# Mutating a nanobody against an AraC-type domain

The target is an AraC-type arabinose-binding/dimerisation domain-containing protein from Candidatus Methanofastidiosa, possibly just one domain of it.

Target sequence: MYFNNLIVDTYFSDKEPNKKDLIKSGKFNIVTVYFMKNQEIPPHPEPYAVFFYVIKGKGIFTNKEGKFELGSNQGIFVGQNEIRGIKCLEDMVIMGVQDGH

Starting nanobody: QVQLVESGGGSVQAGGSLRLSCAASGSISSRAQKAWFRQAPGKGREGVAVIGGYTRYGDAVKGRFTISQDNAKNTLYLQMNSLKPEDTAMYYCAASKSSDGLFVSLNEDEYDYWGQGTQVTVSS

Predicted starting complex, target first:
């Protein structure tokens, strides 16, 4: 199994962020999420841990340590039950690697 | 396997209140997103409120409607205050299979299970 291109412009939506499942396994999940400028996921806790990696674009990422502006090739980790938030600054594609939950 | 049954609909005058309930049979994760949608005659189905890792509301109902859940009773609620004639619609309860929880969605395509609906009619 291989993935040809994770940047698919038709996956952006003007109504809300759009999530695509790449891998769903019993041990981890890998997703991509497409954000248009100003779309957001407000800061909130979740039971799963996640590593976010910015493939393209730019956003403000919130974790327990604060807010971080991240662009291409930058990443951030959020532990289980910890606060996480994302605000898109420039049309952005991210990859999320979640624990098995 | 999962069945959703709405109740609490009815007729009310503008300014009034109603509380909708959605009883779930079968196993739905307490962290799965659950939502209320509505459809007025001649219109598409629109998202009203969703609860998951956080709550989100459609613009037309913000400040007037409150979504909540009682996981012990496997029941979803919608408290509707300050009702207006334009709130007249069939109201549907919906739930997703997954508890992936990245964000809560008002897009009906993200929901797997649907109830049959309960009618709300608001008269002038």
């Amino acid at each position: 199994m291989y993935f040809n291109n994770l940047i698919v412009d038709t996956y952006f939506s003007d109504k809300e962020p759009n999530k695509k499942d790449l891998i769903k396994s019993g041990k981890f999940n890998i997703v991509t999420v497409y954000f248009m400028k100003n779309q957001e996921i407000p800061p909130h806790p979740e039971p799963y841990a996640v590593f976010f990696y910015v493939i393209k674009g730019k956003g403000i990422f919130t974790n327990k340590e604060g807010k971080f502006e991240l662009g291409s090739n930058q990443g951030i980790f959020v532990g289980q039950n910890e606060i996480r938030g994302i605000k898109c600054l420039e049309d952005m594609v991210i990859m999320g690697v979640q624990d098995g939950h | 396997q999962v069945q959703l049954v709405e109740s609490g609909g009815g007729s009310v005058q503008a300014g009034g209140s109603l509380r909708l309930s959605c009883a779930a049979s079968g196993s739905i994760s307490s962290r799965a997103q659950k939502a209320w949608f509505r459809q007025a005659p001649g219109k598409g189905r629109e998202g009203v409120a969703v609860i998951g890792g956080y709550t989100r509301y459609g613009d037309a109902v913000k400040g007037r409607f409150t979504i909540s859940q009682d996981n012990a009773k496997n029941t979803l609620y919608l408290q509707m205050n300050s009702l207006k004639p334009e709130d007249t619609a069939m109201y549907y309860c919906a739930a997703s299979k997954s508890s992936d929880g990245l964000f809560v969605s008002l897009n009906e395509d993200e929901y797997d299970y649907w109830g049959q609906g309960t009618q709300v009619t608001v008269s002038s």

The target's site combines hydrophobic strand residues (V31, I41, F52), charged residues (E16, K19, K24, E46) and loop residues such as P42, P47 and Y48. The nanobody meets it through its CDR loops, chiefly CDR3. Numbering is sequential along each chain.

All structures and binding effects here are computed, not measured. Each trial mutates the baseline, the best design so far.

## Trial 1: S99D, G101S, L106F

Q: What do these CDR3 mutations do?

A: Predicted binding is stronger, and all three enter the baseline. Binder positions 101 and 106 keep their backbone hydrogen bonds to target Y48 and E16, while 99 still grazes target H101. Replacing glycine may steady the loop, but no mutation can be credited individually.

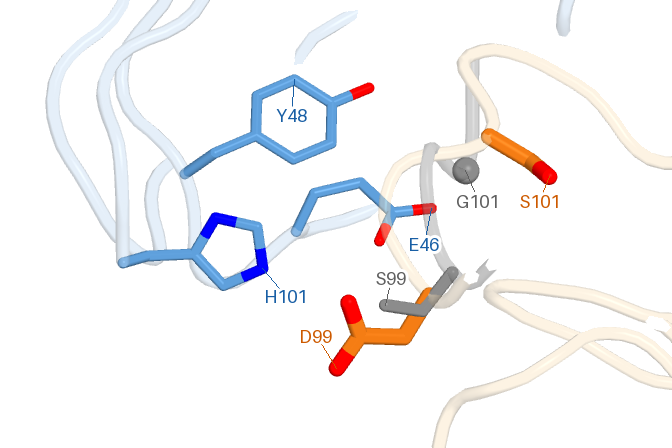
G101S and S99D near target E46, Y48 and H101, with old side chains gray, new ones orange and target residues blue. Here and below, any dashes link polar atoms that lie close in one sampled model; the discussion ignores those that don't recur across predictions.

## Trial 2: R31H, F103L, F106S

Q: How does changing CDR1 and two CDR3 phenylalanines fare?

A: Predicted affinity is lower. Binder H31 still rests on target P47, L103 on target P17, K19 and I41, and S106 adds a hydrogen bond to target E16. The smaller side chains may cover less surface.

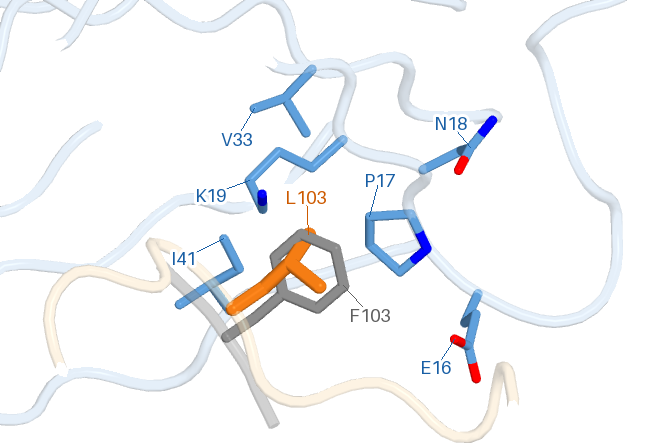
F103L with target E16, P17, N18, K19, V33 and I41.

## Trial 3: G53H, D99R, N107R

Q: What follows from three larger side chains?

A: Predicted binding is far weaker, with no reliable pose. Binder G53 in CDR2 lies beside target H44 and E46, where histidine may not fit. The CDR3 arginines also add positive charge facing a lysine-bearing site.

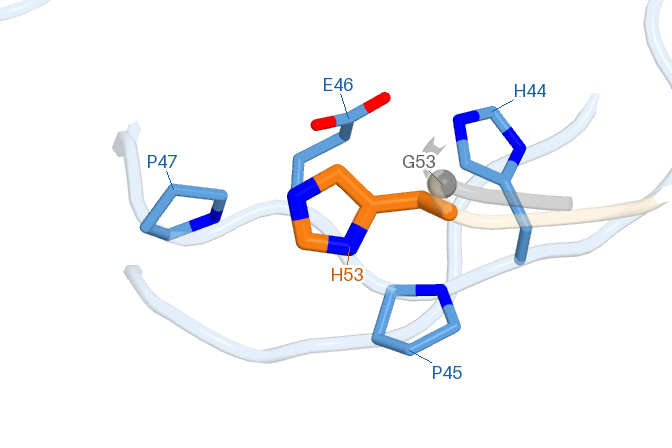
G53H with target H44, P45, E46 and P47.

## Trial 4: R56K, S101G, F106L

Q: What if CDR2 gains a lysine and two earlier mutations are reversed?

A: The modelled interface deteriorates. Binder K56 preserves the salt bridge to target E16, but G101 loses the backbone bond to target Y48. Binder D100 trades a hydrogen bond with target N29 for a salt bridge with K19, suggesting that CDR3 shifts.

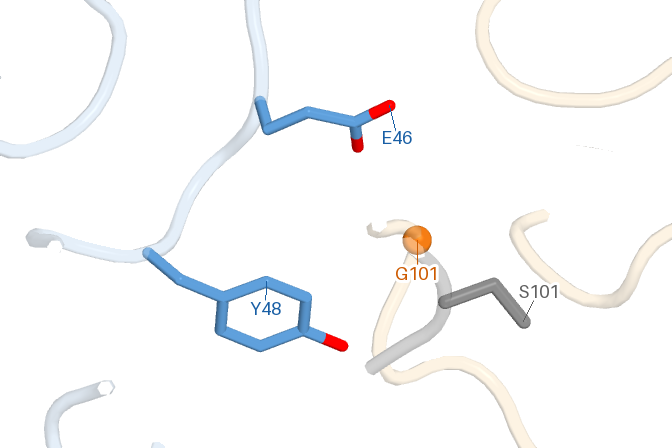
S101G with target E46 and Y48.

## Trial 5: Y54L, S98G, D100K

Q: How does this CDR2 and CDR3 combination compare?

A: It is expected to be a much weaker binder, and no dependable pose emerges. In the baseline, binder Y54 lies against target I41, P42 and H44, while D100 pairs with target K24 and bonds to N29 and Q98. Reversing that charge plausibly creates repulsion, though losing the ring may also matter.

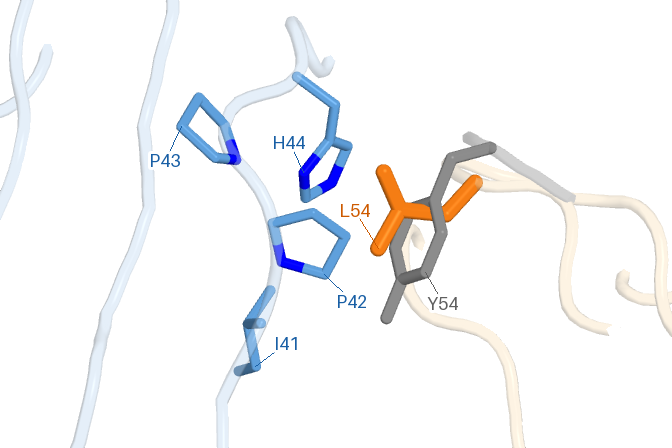
Y54L with target I41, P42, P43 and H44, the two designs superimposed.

## Trial 6: Y54N, S98T, L102T

Q: What happens with small polar residues here?

A: Predicted affinity is much lower, and the pose is uncertain. Binder L102 normally nestles against target V31 and F52. Threonine is shorter and more polar, and asparagine lacks Y54's ring, so two packing contacts probably suffer together.

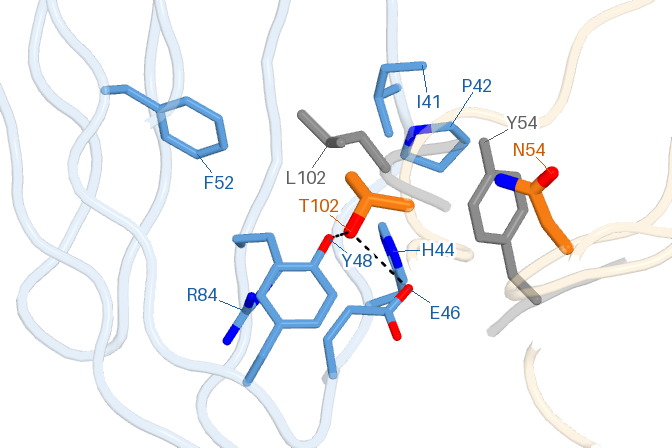
L102T and Y54N with target I41, P42, H44, E46, Y48, F52 and R84.

## Trial 7: R56G, L102D, F103W

Q: How do glycine, aspartate and tryptophan fare?

A: Predicted binding is far weaker. The nanobody docks differently, with W103 against target M1 and I23. Glycine cannot replace the salt bridge to target E16, and aspartate is a poor match for hydrophobic V31 and F52; either could displace the binder.

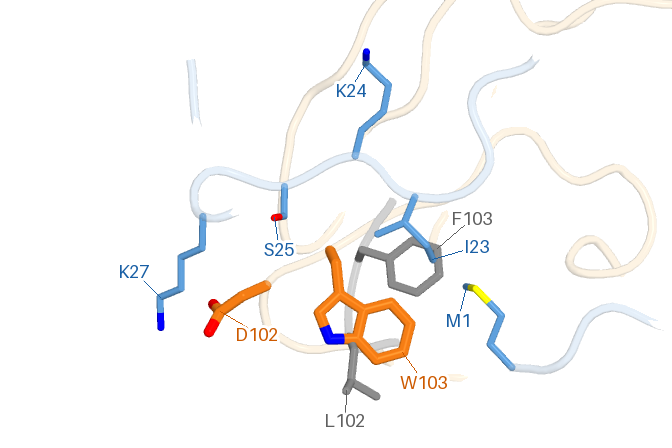
F103W and L102D with target M1, I23, K24, S25 and K27, the two designs superimposed.

## Trial 8: R31S

Q: What does shortening this CDR1 side chain do?

A: The modelled interface improves, and R31S joins the baseline. Binder R31 leans on target P47, whereas serine only brushes it, and binder D99 now packs against target H101. Removing a long, flexible side chain may let CDR3 settle better.

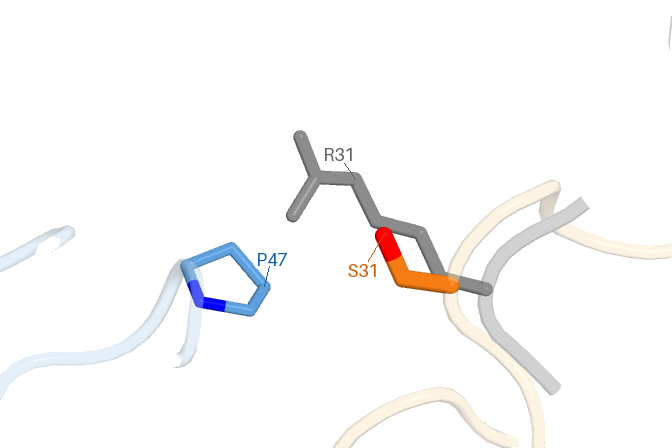
R31S with target P47.

## Trial 9: D100S, L102F, F103L

Q: What if CDR3 drops a charge and swaps two hydrophobic residues?

A: Predicted affinity is much lower. Binder S100 loses aspartate's links to target K24, N29 and Q98, while F102 leaves target V31 for I41 and I86, retaining F52. Binder S101 and E110 also lose their bonds to target Y48 and K19, suggesting a loop-wide disturbance.

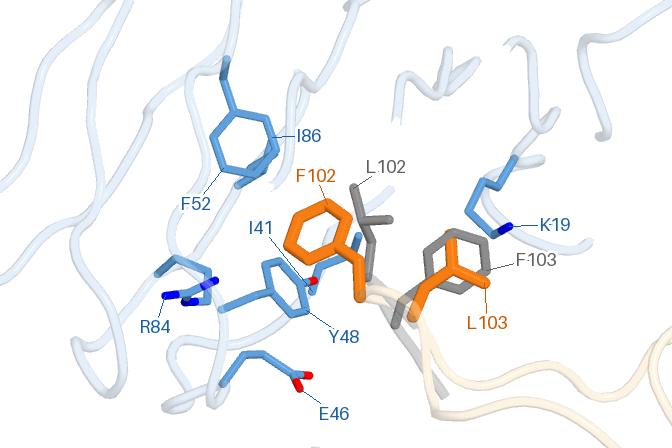
L102F and F103L with target K19, I41, E46, Y48, F52, R84 and I86.

## Trial 10: G53S

Q: How does serine compare with this CDR2 glycine?

A: The variant is expected to be a weaker binder. S53 gains a hydrogen bond to target E46, but binder D99 stops packing against target H101. Even a small side chain may nudge the nanobody out of place.

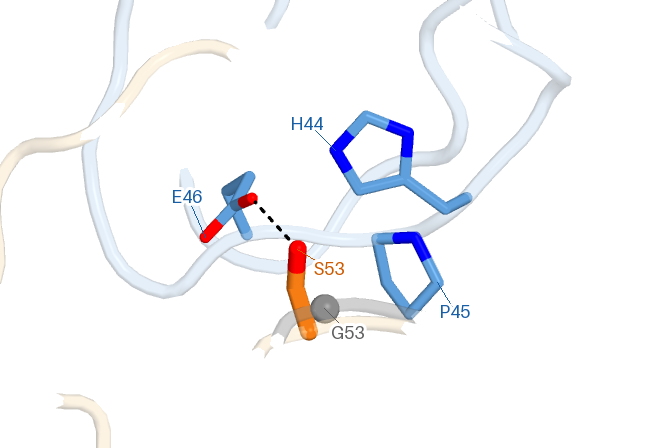
G53S with target H44, P45 and E46.

## Trial 11: D99S, F106W, E110P

Q: What comes of replacing two CDR3 acids and enlarging a ring?

A: The modelled interface deteriorates sharply. Binder P110 loses the salt bridge to target K19, and S99 has only a backbone bond to target H101. W106 keeps its backbone bond to target E16, so the lost acids or proline's rigidity seem likelier causes.

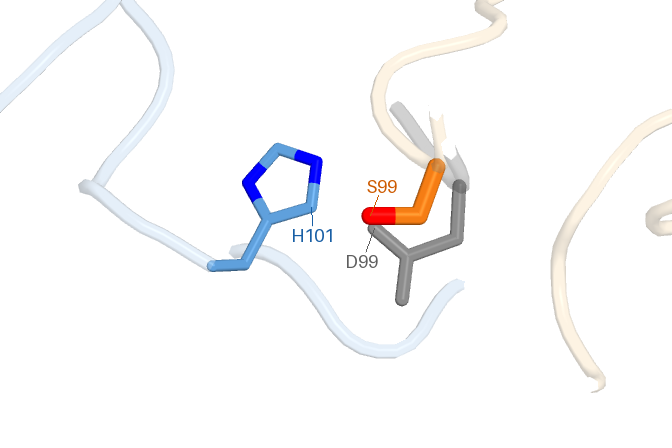
D99S with target H101.

## Trial 12: Y54F

Q: What does removing this CDR2 hydroxyl do?

A: Predicted binding is far weaker. Binder F54 still packs against target P42 and H44 and adds I41, while binder D100 ends up near the like-charged target D21. The hydroxyl may help position the binder, but the contacts do not explain so large a loss.

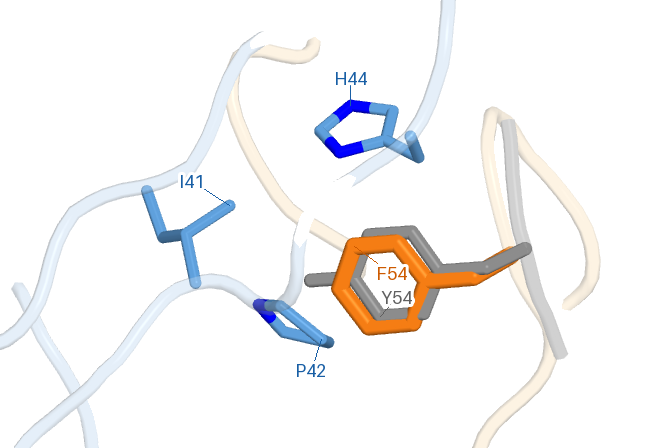
Y54F with target I41, P42 and H44.

## Trial 13: Y54F, S101K, F106H

Q: What if two CDR3 mutations accompany Y54F?

A: Predicted affinity is much lower, without a trustworthy pose. Lysine may crowd the place where binder S101 bonds to target Y48, but Y54F alone already causes a large drop.

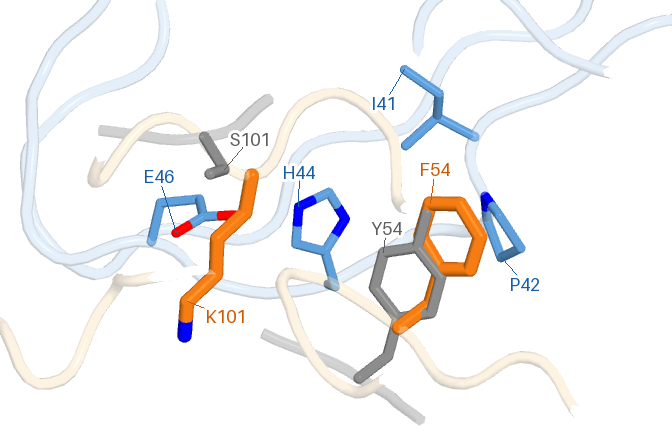
S101K and Y54F with target I41, P42, H44 and E46.

## Trial 14: S105K

Q: How does lysine fare at this CDR3 position?

A: The variant is expected to be a far weaker binder, with no convincing pose. Binder S105 hydrogen-bonds to target E16. Lysine could in principle pair with that acid, but may be too long or be repelled by target K19.

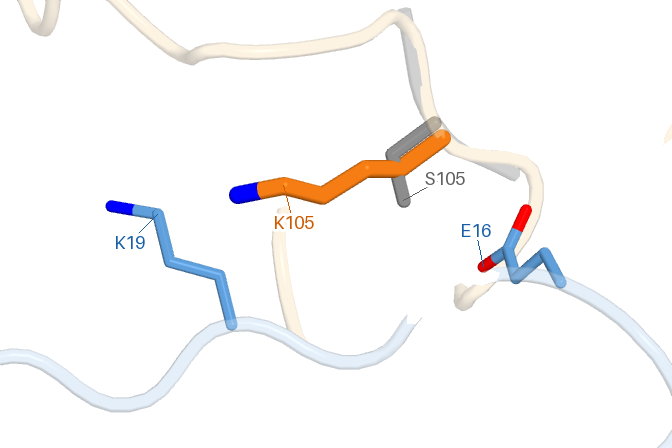
S105K with target E16 and K19.

## Trial 15: S105A, F106N, E110G

Q: What do three smaller CDR3 residues do?

A: Predicted binding is much weaker, and the pose cannot be trusted. The mutations remove the hydroxyl that bonds to target E16, an aromatic ring, and the acid that pairs with target K19. These losses may add up.

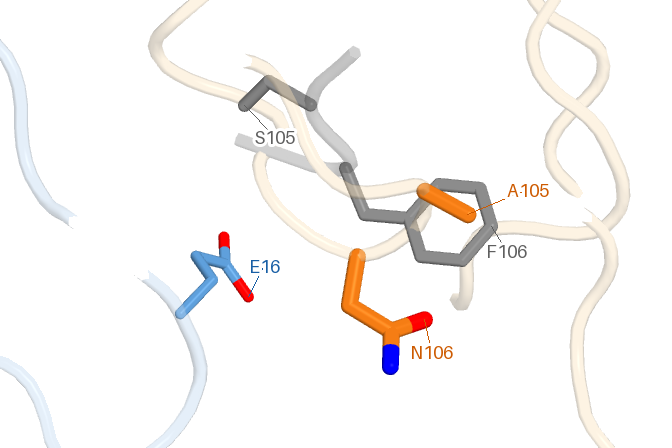
F106N and S105A with target E16.

## Trial 16: S31N, S105A, F106Y

Q: How do these modest CDR1 and CDR3 changes compare?

A: Predicted affinity is lower. Binder N31 still only skims target P47. A105 loses the hydrogen bond to target E16, a plausible cost, although binder Y106 keeps its backbone bond there and N107 adds another.

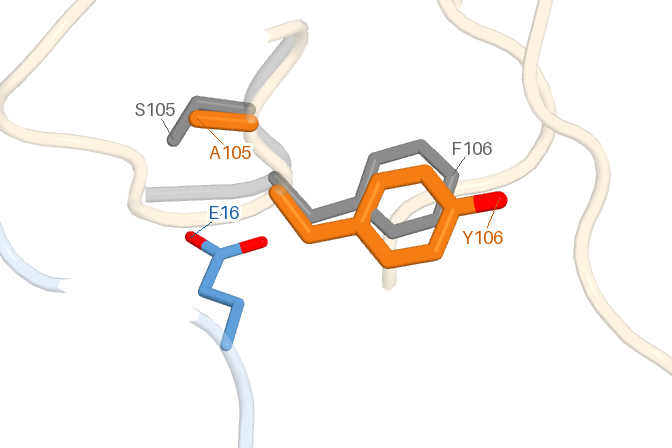
F106Y and S105A with target E16.

## Trial 17: G53A, D100S, S101G

Q: What if CDR2 gains a methyl group while CDR3 is trimmed?

A: The modelled interface deteriorates greatly. Binder A53 and G101 keep their predecessors' contacts, but S100 gives up target K24, N29 and Q98, and binder E110 loses target K19. As in trial 9, losing D100 is a likely contributor, though it is never tested alone.

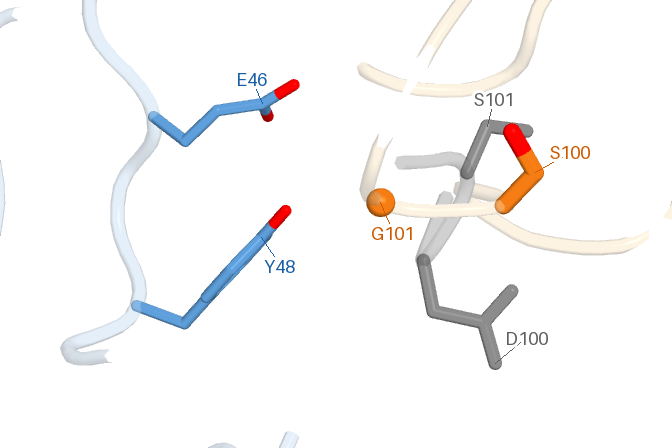
D100S and S101G with target E46 and Y48, the two designs superimposed.

## The resulting design

The best design comes from trial 8 and carries R31S, S99D, G101S and L106F. Its predicted binding is far stronger than the starting nanobody's, with moderate confidence in the modelled interface.

Final sequence: QVQLVESGGGSVQAGGSLRLSCAASGSISSSAQKAWFRQAPGKGREGVAVIGGYTRYGDAVKGRFTISQDNAKNTLYLQMNSLKPEDTAMYYCAASKSDDSLFVSFNEDEYDYWGQGTQVTVSS

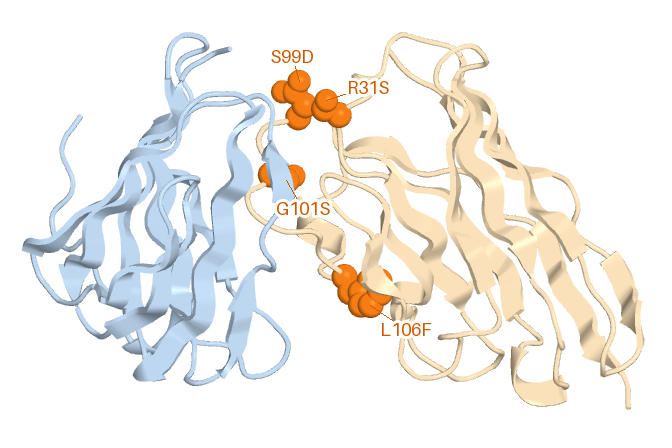
The whole final complex, target pale blue and binder pale orange, with side chains that differ from the start as orange spheres.

## What this target wants

The predictions favor a CDR3 with a hydrophobic center: binder L102 on target V31 and F52, and F103 on target P17, K19 and I41. Around it they favor acids, with binder D99, D100 and E110 facing target H101, K24 and K19 respectively. Binder R56, S105 and the backbone of F106 hold target E16, while the backbone of S101 bonds to target Y48. Most of these preferences are inferred from combined mutations.

Single mutations give firmer evidence on the binder: tyrosine over phenylalanine at 54, against target P42 and H44; glycine over serine at 53; serine over arginine at 31; and serine over lysine at 105.

The predictions disfavor adding positive charge to CDR3, removing its acids, making position 102 polar or enlarging position 53. An extra hydrogen bond does not guarantee stronger predicted binding.